# A minibinder against 2,3,4,5-tetrahydropyridine-2,6-dicarboxylate N-acetyltransferase

A lone arginine stood among the tryptophans, phenylalanines and leucines of a helical site on the target, 2,3,4,5-tetrahydropyridine-2,6-dicarboxylate N-acetyltransferase from Bacillota. All structures and binding outcomes described here were computed, not measured.

Target sequence: MRRTTTYPVNGHNAMASWRRVAPFWRVAWNFFWIELSRFLPFLRLKSWLLRHLVGMDVAPTASIGVMAMPDILRPDLIHIGPESIIGYNVTILTHEFLPRAYRLGAVEIGAWVLIGANATILPGVRIGDGAIVGAGAVVTRDVPAGTMVGGVPARVIGRVDGDTRASRPGPPLSLEQETAP

Starting binder: SLFPFTEEEEEILKEVKEKMKEFKSPMEAFEYIAKKYAGYNMYKVFRIPLIFFEVIVEELLNQ

Structure prediction before any mutation:
């Protein structure tokens, strides 16, 4: 179940009343910086811009891939914990327009989470620490900590053991495991 | 500078520097500057963030 608040609108469709969601100048400012950030490969600069200029609650150690698309209207409702990876072209939504209403919901992404490329995160979901969201997934409900989800809509497909976090001792990297294509 | 600015925009840049010190956040400074100089002129609405980017980068490089 997603944690969203629904706001009915009268007259025209909800998107025509988008200014109820956020002030015009704030949306213009968010649009500029978010669109700029999508082309930046510099992880620390990108997270700094999104945090300080856009108001996203993104940890300094979170890595946000190119073309990731945070919500333009309410990026302030996005929370991304330490060491998490937001893959290529991920969409994170905190608002939804319906014909006669709009919804707002925070997205809370924990620590050490991987969001696979091209995934879509809907408003009002919480993604627990250490979770993995498969590439292309559409997340429509909470993801428990330490689980792997995939598909459209996303469903639990397993648990994450410790190896994706590289927390267990292993052979030294000098054993040239990288030399195997 | 990072971008070609007109003489008018260079004057706006000077005021952006002042307002970024005066307001609590760059977004609040932007709202003041955009309201004053852009109104609903969409070209100016998107040029003013470029001026802010110039000022921010200049401040970061001078630290």
């Amino acid at each position: 179940m997603r944690r969203t608040t629904t706001y009915p609108v009268n007259g025209h469709n909800a998107m025509a009343s988008w200014r109820r969601v956020a002030p015009f100048w704030r949306v213009a400012w968010n649009f500029f910086w978010i669109e700029l950030s999508r082309f930046l490969p510099f992880l620390r600069l990108k997270s700094w811009l999104l945090r300080h200029l856009v108001g996203m609650d993104v940890a300094p150690t979170a890595s946000i891939g190119v073309m990731a698309m945070p919500d333009i209207l309410r990026p302030d409702l996005i929370h991304i914990g330490p060491e998490s990876i937001i893959g290529y072209n991920v969409t994170i939504l905190t608002h939804e327009f319906l014909p006669r209403a709009y919804r707002l919901g925070a997205v809370e992404i924990g620590a050490w989470v991987l969001i696979g490329a091209n995934a879509t995160i809907l408003p009002g979901v919480r993604i627990g620490d250490g979770a993995i969201v498969g590439a292309g997934a559409v997340v429509t409900r909470d993801v428990p900590a330490g689980t792997m989800v995939g598909g459209v809509p996303a469903r639990v497909i397993g648990r994450v053991d410790g190896d994706t976090r590289a927390s267990r001792p292993g052979p030294p990297l000098s054993l040239e495991q990288e030399t195997a294509p | 500078s990072l971008f070609p600015f007109t003489e008018e925009e260079e004057e706006i840049l000077k005021e952006v520097k002042e307002k970024m010190k005066e307001f609590k956040s760059p977004m609040e400074a932007f709202e003041y500057i955009a309201k004053k100089y852009a109104g609903y002129n969409m070209y100016k609405v998107f040029r003013i963030p470029l001026i802010f980017f110039e000022v921010i980068v200049e401040e970061l490089l001078n630290q």

The 63-residue binder faced the site with its second and third helices. Each candidate was made from the working design, the best binder up to that point, and compared with it.

## E31→M

Binder E31, in helix 2, only grazed target W25 and R26. The E31→M variant was predicted to be less able to bind and was dropped. It had no reliable pose, and the glutamate's faint contacts did not explain the loss.

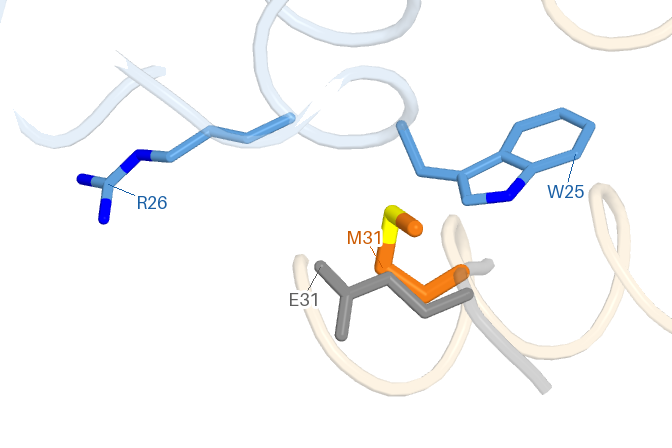
E31→M overlaid on the earlier pose, with the old side chain gray, the new one orange, and target W25 and R26 blue. Dashes in these pictures mark polar contacts in a single prediction; the description keeps to bonds found in a majority of the models.

## P26→V + F30→I + F52→V

All three binder residues rested against target W29, with P26 also reaching target L53 and F30 target W25. Together the changes weakened predicted binding and were discarded. No pose could be trusted, but replacing two aromatic rings with shorter, branched side chains may have left target W29 poorly covered.

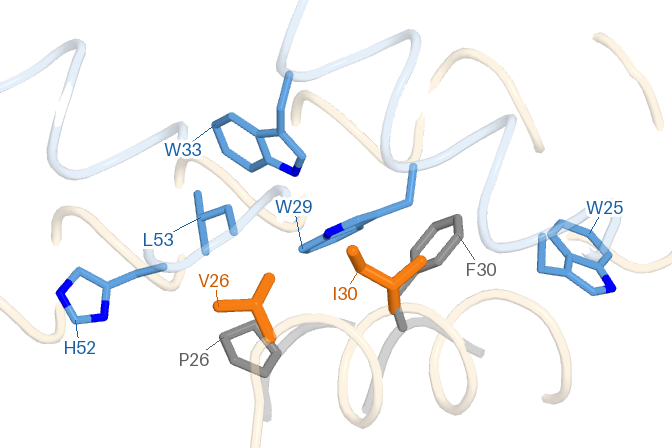
F30→I and P26→V overlaid on the earlier pose, near target W25, W29 and L53.

## P49→V + F52→I + F53→L

In binder helix 3, P49 touched target F32, F52 touched target W29, and F53 touched target W33 and L36. Predicted recognition was about equal to that of the working design, which stayed in place.

V49 and I52 kept the same partners, while binder L53 reached only target W33. Elsewhere, binder V45, L50 and I56 lost packing, E31 and F46 gained some, and the G39 backbone formed a hydrogen bond to target W25. These shifts may have cancelled out.

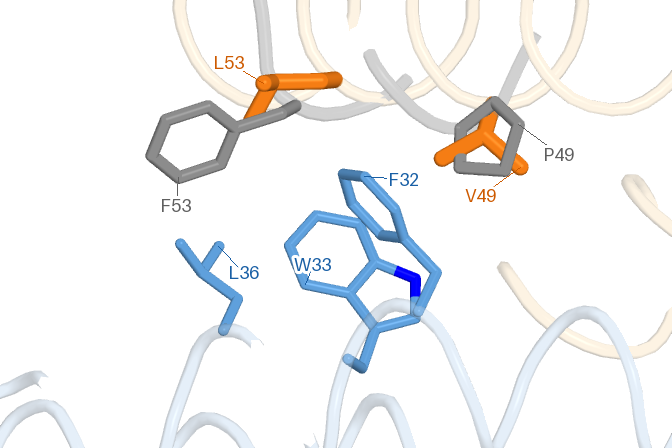
F53→L and P49→V beside target F32, W33 and L36.

## F30→L

Binder F30 bridged target W25 and W29 from helix 2. The leucine variant was modelled as a weaker binder and was set aside. Its placement was uncertain, but the result suggested that hydrophobicity alone could not replace a broad ring between these tryptophans.

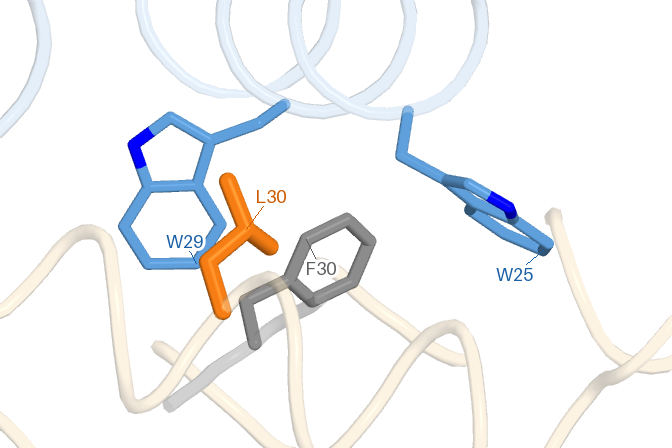
F30→L overlaid on the earlier pose, near target W25 and W29.

## A34→L + G39→D + V45→G

Binder A34 in helix 2 and V45 in helix 3 lay against target W25, which binder loop residue G39 only brushed. The modelled complex was likely looser, so the changes were not kept. No dependable pose emerged. Leucine may have crowded the tryptophan, or glycine may have removed packing and destabilized helix 3.

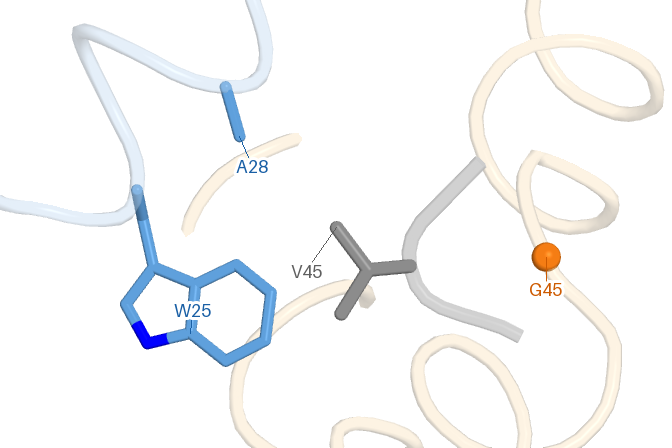
V45→G overlaid on the earlier pose, near target W25 and A28.

## M27→Y

Binder M27, in helix 2, leaned on target R26 and W29. Tyrosine was predicted to leave the binder far better able to bind, and this candidate became the working design.

Y27 kept both contacts, added target W25 and formed a hydrogen bond to the backbone of target R26. The gain probably came from pairing a flat ring, suited to tryptophan neighbours, with a hydroxyl able to anchor it.

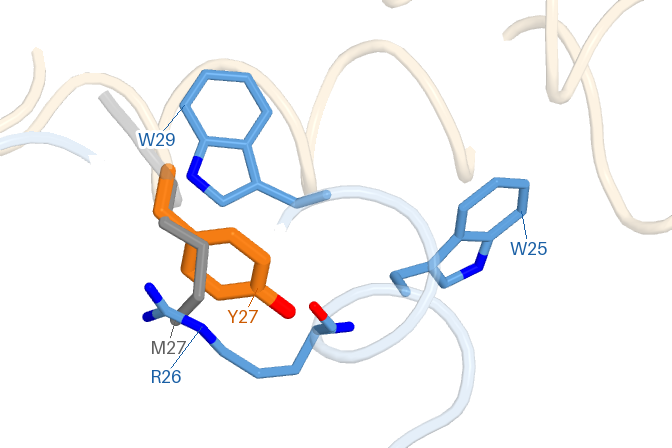
M27→Y beside target W25, R26 and W29.

## F30→M + P49→Q + F53→V

Binder F30 contacted target W25 and W29, P49 met target F32, and F53 now spanned target F32, W33 and L36. The combination strengthened predicted binding and was carried forward.

M30 retained only target W29, and V53 lost target L36. Q49 stayed on target F32 and formed a hydrogen bond to the backbone of target W29. Elsewhere, the binder's G39 backbone bonded to target W25, binder M42 and F46 gained packing, and A38 and V45 lost it. The new interactions may have outweighed the losses, though no single change could be credited.

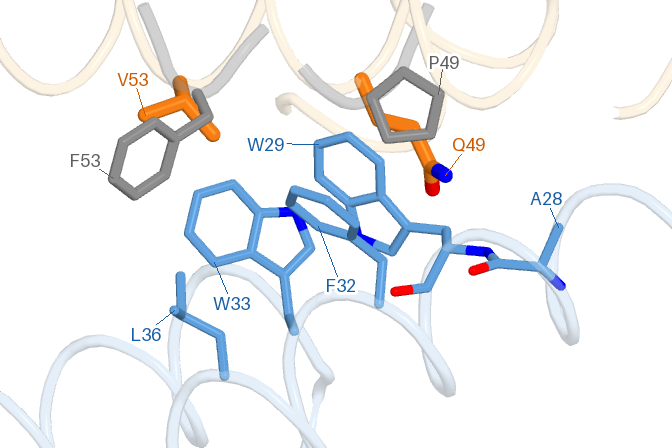
F53→V and P49→Q beside target W29, F32, W33 and L36.

## Y27→F + A34→F + Q49→A

Binder Y27 and Q49 made hydrogen bonds to the target backbone at R26 and W29, respectively, and binder A34 sat against target W25. This candidate was computed to be a far weaker binder and was rejected. It could not be placed reliably. Removing both hydrogen-bonding groups was a plausible cause, as was the added bulk at position 34.

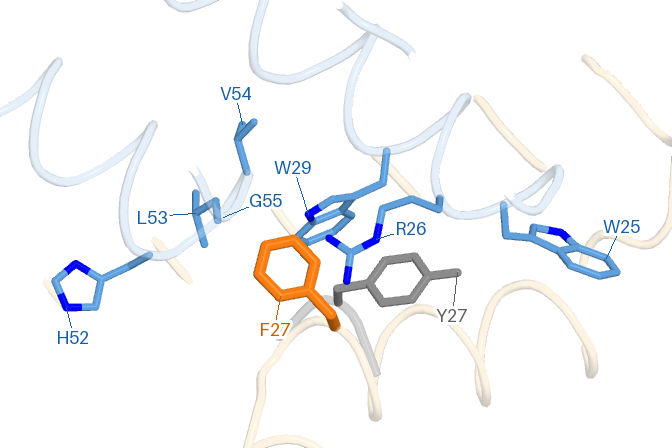
Y27→F overlaid on the earlier pose, near target W25, R26 and W29.

## M30→F

Binder M30 touched only target W29. With phenylalanine restored, predicted recognition improved, and the change entered the working design.

F30 again bridged target W25 and W29. Binder E31 and V45 also settled against target W25, the G39 hydrogen bond disappeared, and Q49 bonded to the backbone of target A28. The ring apparently fitted better, suggesting that the earlier combination had advanced despite its methionine.

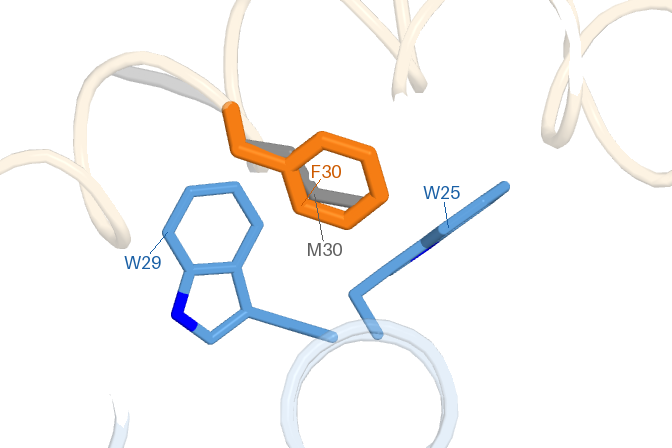
M30→F beside target W25 and W29.

## G39→S + N41→D + Q49→L + V53→F

In the binder's loop, G39 skimmed target W25 and N41 had no lasting contact. In helix 3, Q49 bonded to the backbone of target A28 and touched target F32, while V53 met target F32 and W33. The modelled complex was likely tighter, and all four changes were kept.

L49 lay against target W29 and F32, and F53 recovered target L36, although binder F46 left target F32. S39 and D41 remained peripheral. Fuller hydrophobic packing probably compensated for the lost hydrogen bond, but a contribution from the loop could not be excluded.

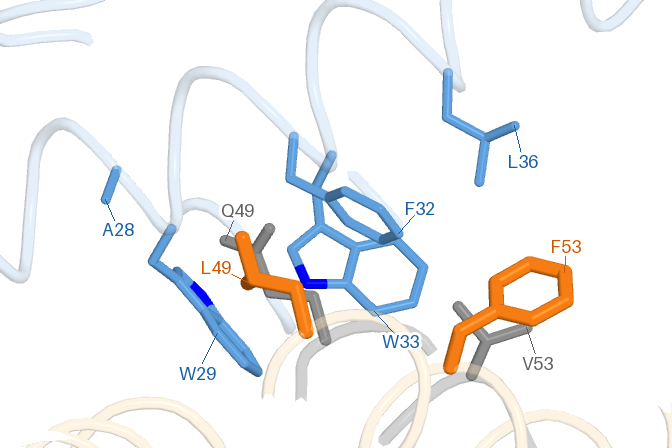
Q49→L and V53→F beside target W29, F32, W33 and L36.

## F52→W

Binder F52 rested on target W29 from helix 3. The tryptophan variant was expected to be less able to bind and was dropped. Binder W52 still touched the same residue, so the contacts did not explain the decline. The larger ring may have fitted less comfortably.

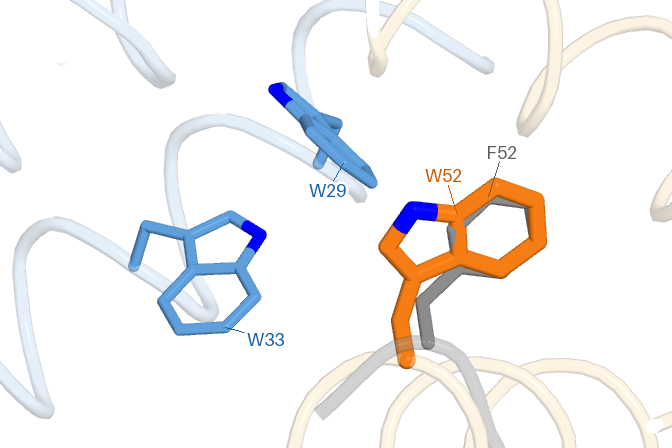
F52→W beside target W29 and W33.

## Y40→F + I56→L + L60→P

Binder loop residue Y40 covered target F24 and W25. In helix 3, I56 met target W33 and L53, and L60 met target W48. The changes weakened predicted binding and were not adopted.

F40 and L56 kept their partners, but P60 made no sustained contact. Proline, which tends to disrupt helices, was a plausible cause, though it was not tested alone.

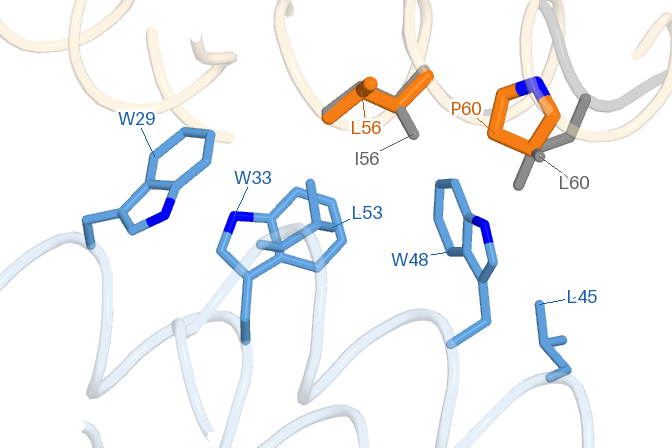
I56→L and L60→P beside target W33, W48 and L53.

## A34→Q + Y40→L + L49→H + F53→R

Binder A34 and Y40 flanked target W25, with Y40 also on target F24. Binder L49 and F53 together covered target W29, F32, W33 and L36. This candidate was predicted to be a far weaker binder and was discarded. No credible pose was found, but several polar or charged side chains at once probably suited this oily surface poorly.

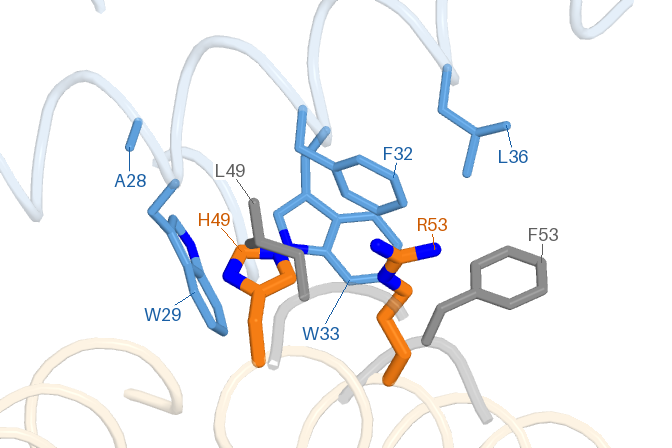
F53→R and L49→H overlaid on the earlier pose, near target W29, F32, W33 and L36.

## Y27→R

Binder Y27 nestled against target W25, R26 and W29 and bonded to the R26 backbone. With arginine there, predicted recognition was far poorer, so tyrosine stayed.

R27 still touched target R26 and W29 but lost target W25 and the hydrogen bond. It also put a positive charge beside the target's arginine. A new salt bridge from binder E31 to target R26 apparently could not offset these costs.

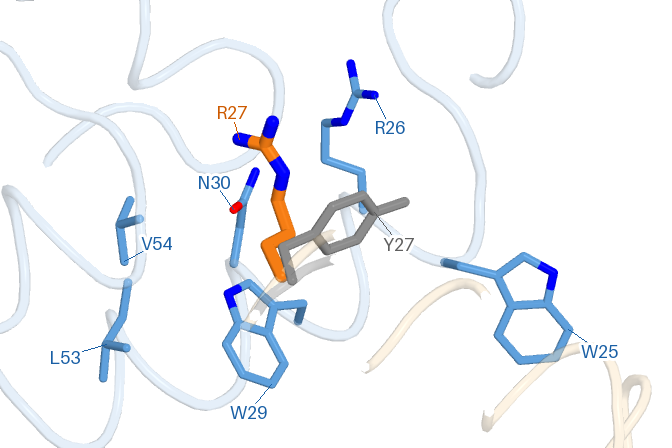
Y27→R beside target W25, R26 and W29.

## F3→L + Y27→E + A38→G + F53→V

Binder F3 and A38 had no persistent target contacts, whereas Y27 engaged target W25, R26 and W29, and F53 engaged target F32, W33 and L36. The modelled complex was likely far looser, and the working design stood.

The pose was unresolved. Glutamate might in principle pair with target R26, but losing the tyrosine plausibly cost more, and glycine may have weakened helix 2. Valine at 53 had appeared in an improved candidate, making it a less likely sole cause.

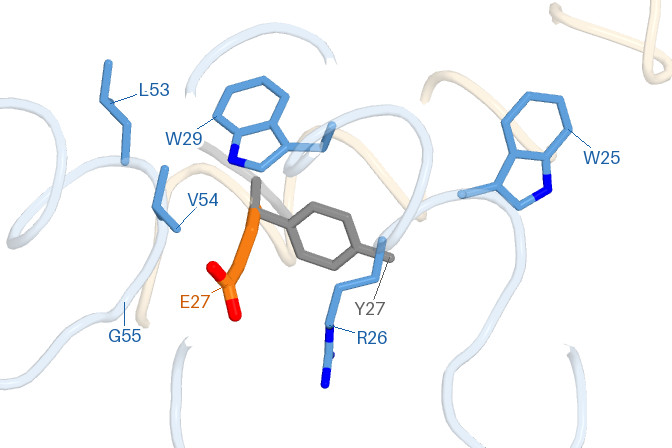
Y27→E overlaid on the earlier pose, near target W25, R26 and W29.

## M27→Y + G39→S + N41→D + P49→L

The best design overall carried these four changes from the start. It was predicted to bind far better than the starting binder, with a confidently modelled interface.

Final binder: SLFPFTEEEEEILKEVKEKMKEFKSPYEAFEYIAKKYASYDMYKVFRILLIFFEVIVEELLNQ

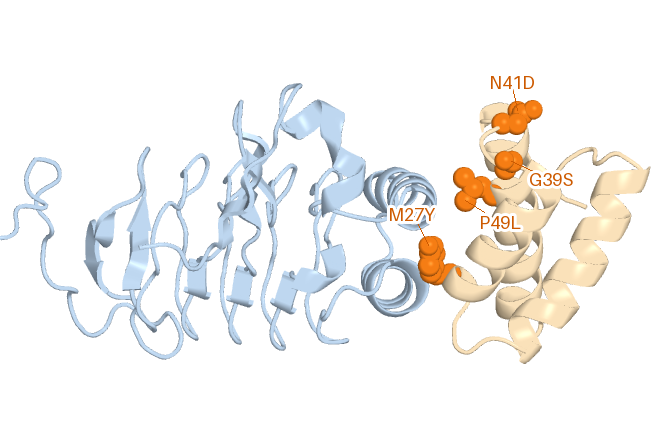
The final complex, with the target pale blue, the binder pale orange, and side chains that differ from the start as orange spheres.

## What the target wanted

The predictions favored aromatic side chains on binder helix 2 against target W25 and W29. Single changes supported tyrosine at 27, which also bonded to the backbone of target R26, and phenylalanine at 30 over leucine or methionine.

Along binder helix 3, they favored hydrophobic coverage: L49 and F52 on target W29, L49 and L50 on target F32, F53 across target F32, W33 and L36, I56 on target W33 and L53, and L60 on target W48. This evidence came mostly from combined changes, and positions 49, 52 and 53 tolerated some alternatives. Binder P26, E31, A34, K35, Y40, M42 and V45 completed the interface.

The predictions argued against arginine at 27, methionine at 31 and tryptophan at 52. Less directly, they disfavored bulk at 34, charge at 53, and new glycines or prolines within the contacting helices.